# Antibody Fv variants against single-stranded DNA-binding protein

Target, single-stranded DNA-binding protein from Gammaproteobacteria: MSTHFYGEGNIGSAPDFREFSNGNNEPRRLLRLNVYFDNPVPTKEGFEDRGGFWAPVEIWHRDAERWATLYQKGMRVLVEGRAVKDDWEDADENERVTFKIEARRAGILPYRIESVVLGAKPPAAEPAENE

Starting Fv, numbered sequentially along each chain: VH: EVQLQQSGPELVQPGASVKISCKTSGYSISDFRIHWVKQSHGKSLEWIGGINALYGATSYKQSFKDKATLTVDKSSSTAYMELNSLTSEDSAVYYCATFMFDYWGQGTLVTVSA VL: DILLTQSPAILSVSPGERVSFSCRASQSVDQYLHWFQQRINGSPRLLIEYATILASGIPSRFSGSGSGTDFTLTINSVESEDIADYYCQQRQSKPLTFGSGTKLEIK

The two are predicted to dock like this:
């Protein structure tokens, strides 16, 4: 069972793109980010970062390869998705449980962004001649 | 380019306080975490704590909770660490570093003399 | 607190030799183990992040391996500029901790 997740944090490493075959269908494409989710908690004199944590953020999307060139280490992101346990076995055959976020979306907050260039619009349909 | 510029060396008497500054450049107000690290002569590195400048949220190693106070002035892009009630055990080089530790200040030598 | 034990304390090698630095964590730190170089009178310099990823601007003769509790930093062919102290650091849990360091000497 997955838990709904909504959190804000910073990307801590270069984005990782992977592609997986999918039979005769389009490949499945994964963008993976390492994100530190801080947890500022009010205290008497301000805030304390209490219980902040690292988690991998997985984004499955057909544009994941291009998106890997857009997200950058250091960016602050808002992540919406599901918190998931990920069971696996390490090289010594010890069972491991890790926590990951299967993101539905990850929005870039504009801190440290100097400029943005949007891609070209699709060609517009010709406008009607009437006024 | 990111740069962290620390205040100069301090020679102080036991019982005094010192406030070390760490001015950031190329590191926007929005990229907000500064860590502080202690290195005593001939010894390893010891994490003191960190501050998230967006909220002023701090975390400290327990042994430094009553020794160090971390603050940030967003308008000057400067992080500060104040060390109180100094003893000879506090004589060390103190570093500030960015969130990922990929950029470090040059270090500030604090010497507590008898 | 997570204890990081580095061994050996001192490595003494000739130029061109391959050298490996060991870091063992008292509990799993997953991939959140990082390596630093500190030359005499210098600030720490990030070498390897997340156990295996070469940091920006670091020569390819440096590499990292391991996960969980056992980690290795390797210099494939040591150069004289590699004379330094080397530290591992974990960021899995607070407090963040560093190893005691390994000093690299060149014969």
């Amino acid at each position: 069972m997955s838990t709904h997740f909504y959190g804000e944090g910073n990307i801590g490493s270069a984005p990782d793109f992977r592609e997986f075959s999918n039979g005769n269908n389009e490949p499945r494409r994964l963008l993976r980010l390492n994100v530190y989710f801080d947890n500022p908690v009010p205290t008497k004199e301000g805030f304390e970062d209490r219980g902040g944590f690292w988690a991998p953020v997985e984004i499955w999307h057909r544009d994941a390869e291009r998106w890997a060139t857009l997200y950058q280490k250091g960016m602050r992101v808002l992540v919406e998705g599901r918190a998931v346990k990920d069971d696996w076995e390490d090289a010594d055959e010890n069972e491991r449980v890790t926590f990951k976020i299967e993101a539905r979306r990850a929005g870039i907050l504009p801190y440290r962004i100097e400029s943005v260039v949007l891609g070209a619009k699709p060609p517009a349909a010709e406008p009607a001649e009437n006024e | 380019e990111v740069q962290l510029q620390q205040s100069g060396p301090e020679l102080v008497q036991p019982g005094a306080s010192v406030k070390i500054s760490c001015k950031t450049s190329g590191y926007s107000i929005s990229d907000f975490r500064i860590h502080w690290v202690k290195q005593s002569h001939g010894k390893s590195l010891e994490w003191i704590g960190g501050i998230n400048a967006l909220y002023g949220a701090t975390s400290y190693k327990q042994s430094f909770k009553d020794k160090a106070t971390l603050t940030v002035d967003k308008s000057s892009s400067t992080a500060y660490m104040e060390l109180n009630s100094l003893t000879s055990e506090d004589s060390a080089v103190y570093y500030c570093a960015t969130f990922m530790f990929d950029y470090w200040g040059q270090g500030t030598l604090v010497t507590v003399s008898a | 607190d997570i204890l990081l034990t580095q061994s050996p304390a001192i490595l003494s090698v000739s130029p061109g030799e391959r050298v490996s630095f060991s870091c063992r964590a008292s509990q799993s730190v997953d991939q959140y183990l990082h390596w630093f170089q500190q030359r005499i009178n210098g600030s720490p310099r990030l070498l390897i992040e997340y156990a295996t990823i070469l940091a920006s601007g670091i020569p390819s003769r440096f590499s990292g391996s391991g996960s969980g509790t056992d980690f290795t930093l390797t210099i494939n062919s040591v150069e004289s500029e590699d004379i330094a102290d080397y530290y591992c650091q974990q960021r899995q849990s607070k407090p963040l901790t560093f190893g005691s360091g390994t000093k690299l000497e060149i014969k």

Every structure and binding outcome here comes from prediction, not measurement.

## VH F32V+R33Y+A57I

The binder bearing VH F32V+R33Y+A57I is predicted to outperform the starting design and becomes the current lead. VH I57, in CDR-H2, sets a larger hydrophobic side chain against target P40, F47, E48 and D49, plausibly filling that surface better. In CDR-H1, V32 loses packing with target Y111. VH Y33 gives up arginine's bonds to target N10 and D38, but removes a positive charge near target R76.

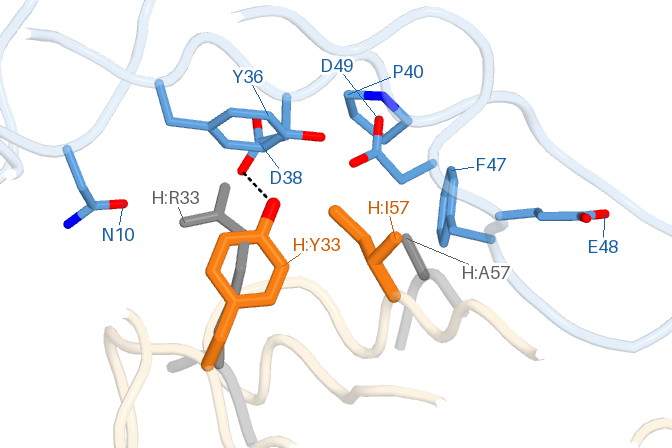
VH A57I and R33Y, old side chains gray and new orange, with target residues including D38, P40 and F47 in blue. Dashes in these pictures mark polar contacts in a single prediction; the description keeps to bonds found in a majority of the models.

## VH S30D+G56N + VL R91M

In this variant, the predicted hold on the target is essentially unchanged, so the lead stays. VL M91, in CDR-L3, gains a hydrogen bond from its backbone to target W54. VH N56 only grazes target E45 through F47, and VH position 30 still has no lasting partner.

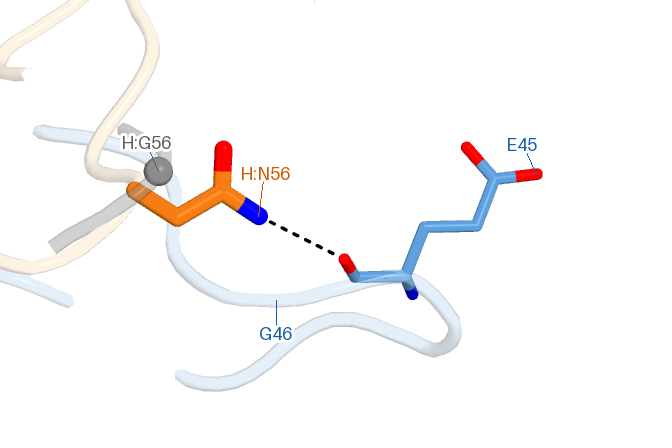
VH G56N beside target E45 and G46.

## VH S59P+F99M + VL Y32T

Against the target, this variant is predicted to perform far worse than the current lead. No reliable complex emerges. In the lead, VH F99 in CDR-H3 lies against target N10, Y36 and W54, and VL Y32 also meets that tryptophan. Removing both rings may undo this aromatic cluster, while proline could distort CDR-H2.

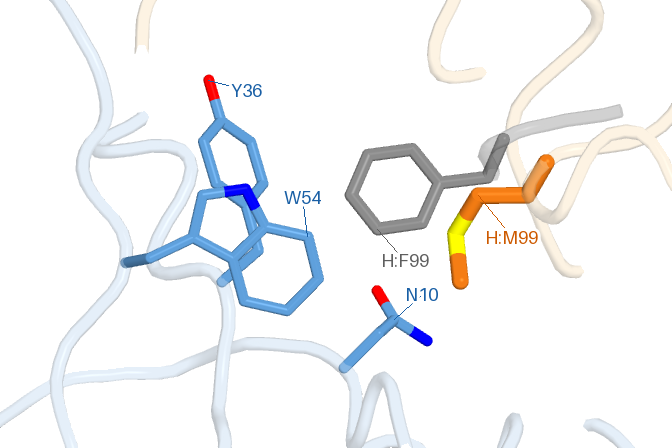
VH F99M with target N10, Y36 and W54.

## VH Y33F+T58I+F99Y

The binder bearing VH Y33F+T58I+F99Y falls far below the current lead in prediction. Its placement is uncertain, leaving the cause open. The added hydroxyl at VH 99 may fit poorly among target N10, Y36 and W54, or isoleucine may disturb the backbone pairing of VH 58 with target F47.

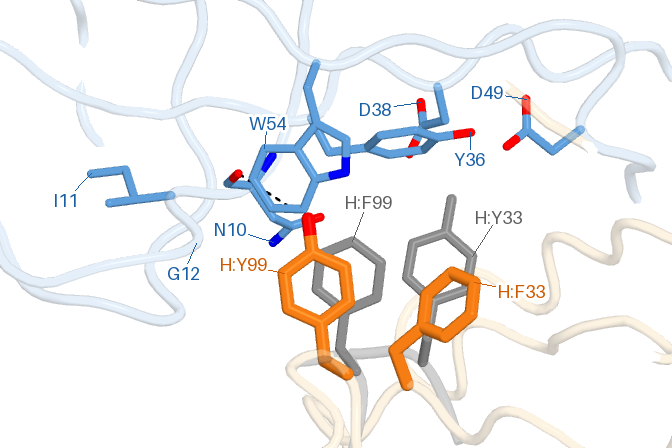
VH F99Y and Y33F with target residues including Y36, D38 and W54.

## VH V32G + VL D30G+Q31N+R91M

With these substitutions, the modelled hold is about the same, and the lead is kept. VL M91 again bonds through its backbone to target W54, and VL Y32 gains a hydrogen bond to target N34. Glancing contacts from VH 32 and VL 31 disappear, perhaps offsetting those gains.

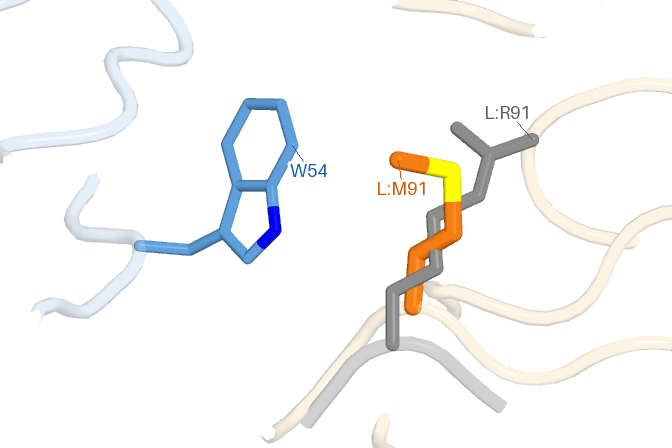
VL R91M beside target W54.

## VH Y33R+G56S+I57Q

Against the target, VH Y33R+G56S+I57Q is predicted to fare far worse than the current lead, with no dependable binding geometry. Polar glutamine replaces the isoleucine covering target P40 and F47, and the restored arginine may again repel target R76. Either could contribute.

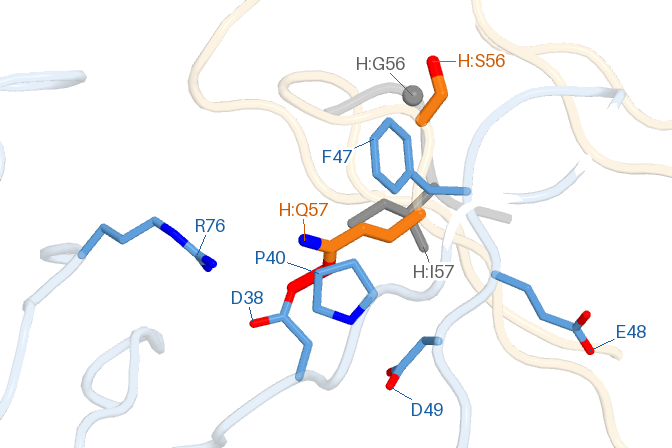
VH I57Q and G56S with target residues including P40, F47 and R76.

## VH V32G+G56N+S59A + VL R91M

The binder bearing this combination is predicted to outperform the current lead, and all four substitutions carry forward. VH N56 now hydrogen-bonds to the backbone of target E45 and pairs backbone to backbone with F47. VL M91 adds its backbone bond to target W54, while VH G32 and A59 shed marginal contacts and VH I57 loses packing with target E48. Only VH S59A is absent from the earlier neutral variants, but the gain may depend on the combination.

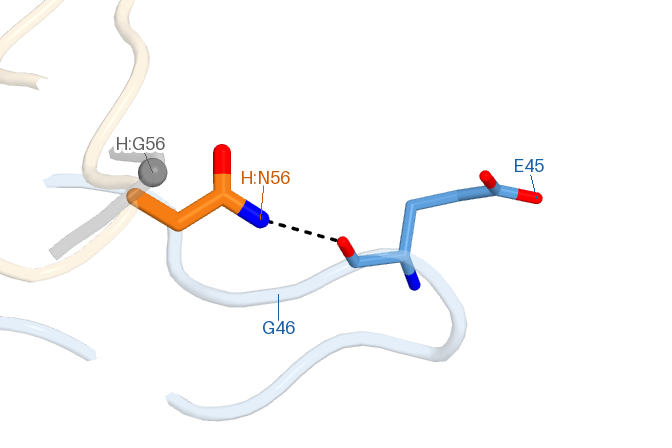
VH G56N near target E45 and G46.

## VH S30D + VL D30G+Q31N

In this variant, the predicted hold is stronger, making it the current lead. VH D30 only brushes target N10 and G74, and neither new VL residue makes a stable contact. The gains lie elsewhere: VH D31 forms a salt bridge with target R112, VH Y33 settles against target Y36, and VH L54 meets target R76. All three substitutions appear earlier in neutral variants, suggesting an indirect effect that depends on context.

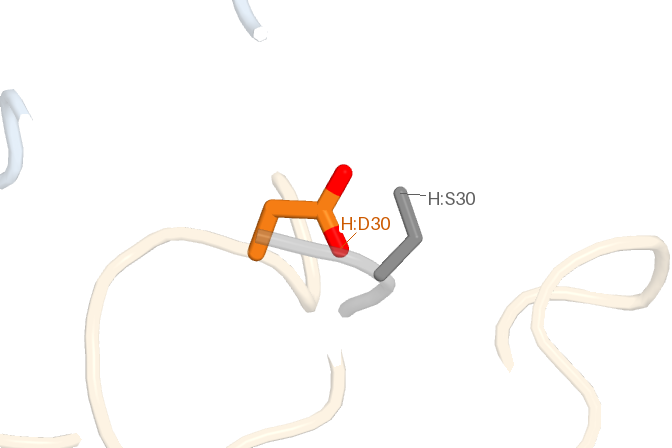
VH S30D, with the old binder overlaid on the new pose and no target residue close enough to draw.

## VH D30N+I57A + VL N31Q+M91L

Against the target, this variant is computed to perform worse than the current lead. VH A57 still reaches target P40 and F47 but no longer covers E48 and D49, and VH D31 loses its salt bridge to target R112. New contacts, including VH N52 to target D38, apparently do not compensate. VL L91 keeps the backbone bond to target W54, so that bond does not require methionine.

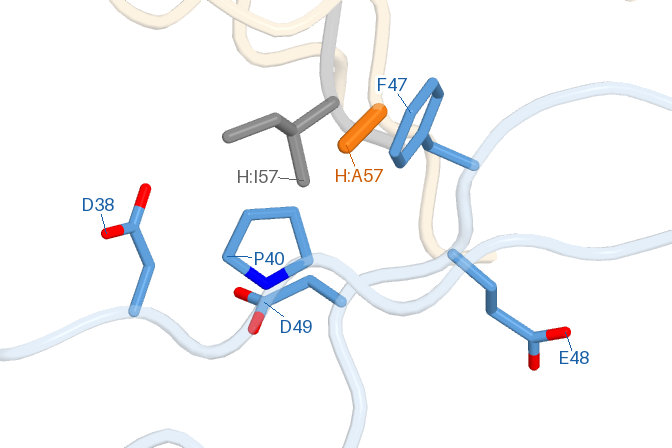
VH I57A with target D38, P40 and F47 through D49.

## VH D30S+G32Y+I57A

The binder bearing VH D30S+G32Y+I57A is predicted to underperform the current lead by a wide margin. Alanine again covers less of the target, and the VH D31 salt bridge again disappears. VH Y32 gains packing with target N10, but its bulk may displace CDR-H1, where S28 loses its packing with target R112.

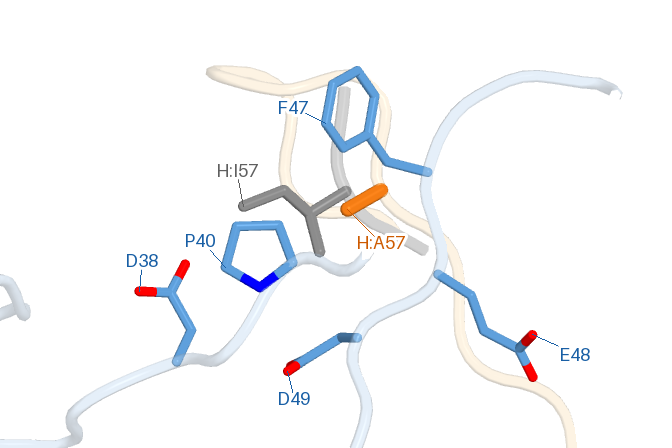
VH I57A among target residues including P40, F47, E48 and D49.

## VH F99P + VL G30D

In the VH F99P + VL G30D variant, the modelled hold is far weaker. Proline loses the ring's contacts with target N10 and W54, and VH L54 slips from target R76. VL D30, present in earlier leads, merely skims target T98, making the missing phenylalanine the likelier cause, though it is not tested alone.

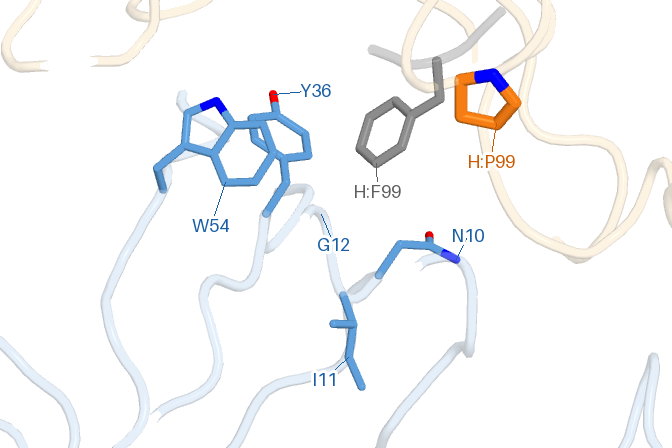
VH F99P with target residues including N10, Y36 and W54.

## VH I57Y + VL Y32V+E49L

Against the target, this variant is predicted to do far worse than the current lead and cannot be placed reliably. Leucine cannot reproduce the salt bridge from framework residue VL E49 to target K73. Valine lacks the hydroxyl and ring that VL Y32 presents to target N34 and W54, and tyrosine may be too large for VH 57.

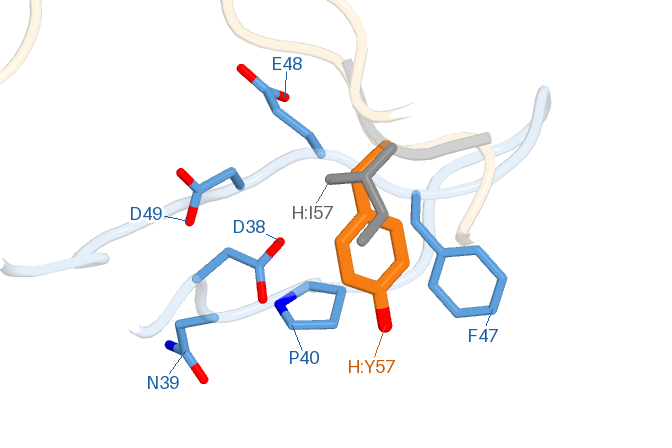
VH I57Y, overlaid on the earlier design's pose, with target residues including P40, F47 and D49.

## VH G32Y+I57L + VL Y32G

The binder bearing these substitutions trails the current lead badly in prediction, with no trustworthy pose. Glycine removes the VL ring beside target W54, while tyrosine may crowd CDR-H1 near target N10 and G74. Alongside those changes, the conservative VH I57L cannot be judged separately.

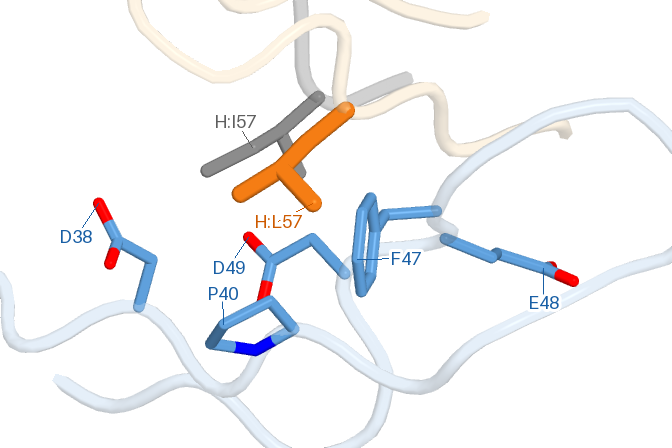
VH I57L with target D38, P40 and F47 through D49.

## VH S28V+L54K+N56L

In the VH S28V+L54K+N56L variant, the expected hold is far weaker, and the bound arrangement is unresolved. The lead's VH L54 rests against target R76 and Y111, so lysine could bring like charges together. The other substitutions remove polar groups near target R112 and E45.

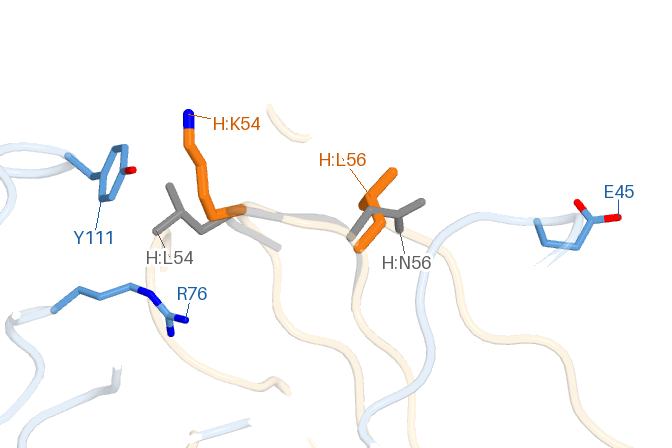
VH L54K and N56L with target E45, R76 and Y111.

## VH D31P+Y33E

Against the target, VH D31P+Y33E is predicted to perform better than the current lead and replaces it. VH P31 trades the salt bridge to target R112 for packing across R76, Y111 and R112, plus a backbone hydrogen bond to target N10. VH E33 loses tyrosine's contacts with target Y36 and D38 and finds no steady replacement. Proline's fit and rigidity may outweigh these losses, although a longer-range charge effect from glutamate remains possible.

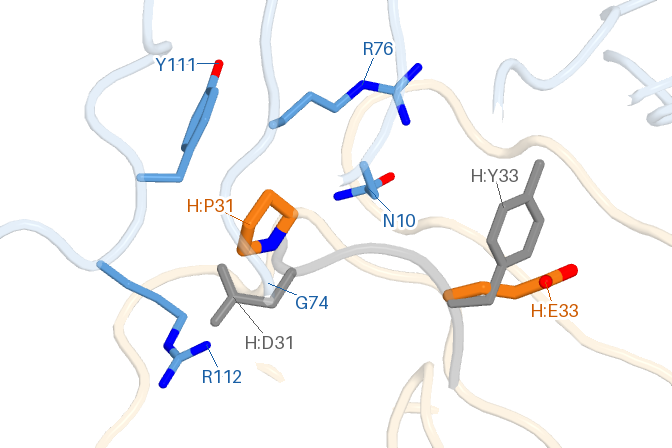
VH D31P and Y33E, with the old binder overlaid on the new pose, near target N10, G74, R76, Y111 and R112.

## VH I29V+G32Q+N52S + VL Y32R

The binder bearing this set is predicted to fall far short of the current lead. VL R32 keeps the hydrogen bond to target N34 and contact with W54, but loses packing against N34. VH Y55 lets go of target E8, while VH Q32 gains a bond to the target G74 backbone. These mixed changes do not readily explain so large a drop.

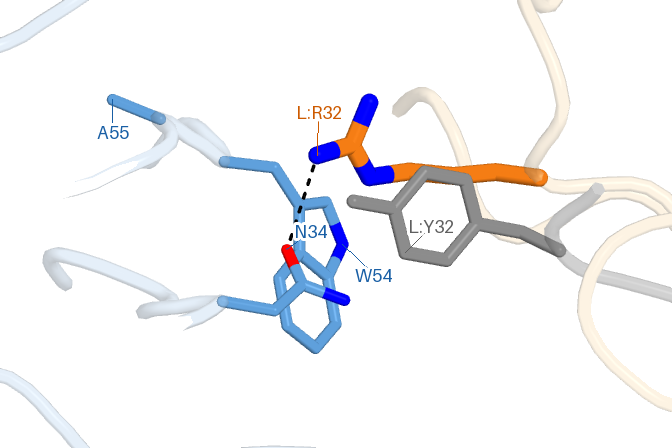
VL Y32R with target N34, W54 and A55.

## The resulting design and what the target favors

The best design is the VH D31P+Y33E variant, predicted to bind far better than the start, with a confidently modelled interface. In total it carries VH S30D+D31P+F32G+R33E+G56N+A57I+S59A + VL D30G+Q31N+R91M.

Its sequence: VH: EVQLQQSGPELVQPGASVKISCKTSGYSIDPGEIHWVKQSHGKSLEWIGGINALYNITAYKQSFKDKATLTVDKSSSTAYMELNSLTSEDSAVYYCATFMFDYWGQGTLVTVSA VL: DILLTQSPAILSVSPGERVSFSCRASQSVGNYLHWFQQRINGSPRLLIEYATILASGIPSRFSGSGSGTDFTLTINSVESEDIADYYCQQMQSKPLTFGSGTKLEIK

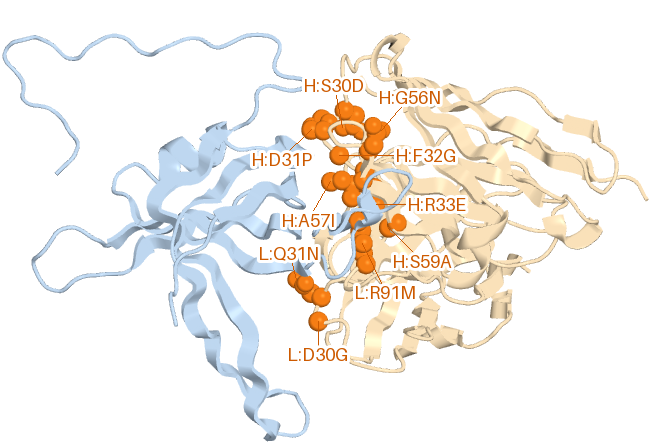
The final complex, target pale blue and binder pale orange, with side chains that differ from the start as orange spheres.

Because substitutions always come in groups, individual preferences are inferences. The predictions favor a hydrophobic, largely aromatic core around target W54, formed by VH F99, VH M100 and VL Y32. Nearby, VL Y50 engages target G12 and S13. Complementary charges flank this core: VH D102 and VL E49 pair with target K73, VL K94 with target D49, and VH K65 with target E48.

In CDR-H2, they favor isoleucine at VH 57 against target P40, backbone pairing from VH T58 to target F47 and D49, and VH Y55 bonded to target E8. Target R76 and Y111 appear to suit nonpolar partners, VH P31 and L54, with a small residue at VH 32.

The predictions argue against replacing VH F99, VH I57 or VL Y32, adding bulk at VH 32, or placing positive charge at VH 33 or 54, near target R76.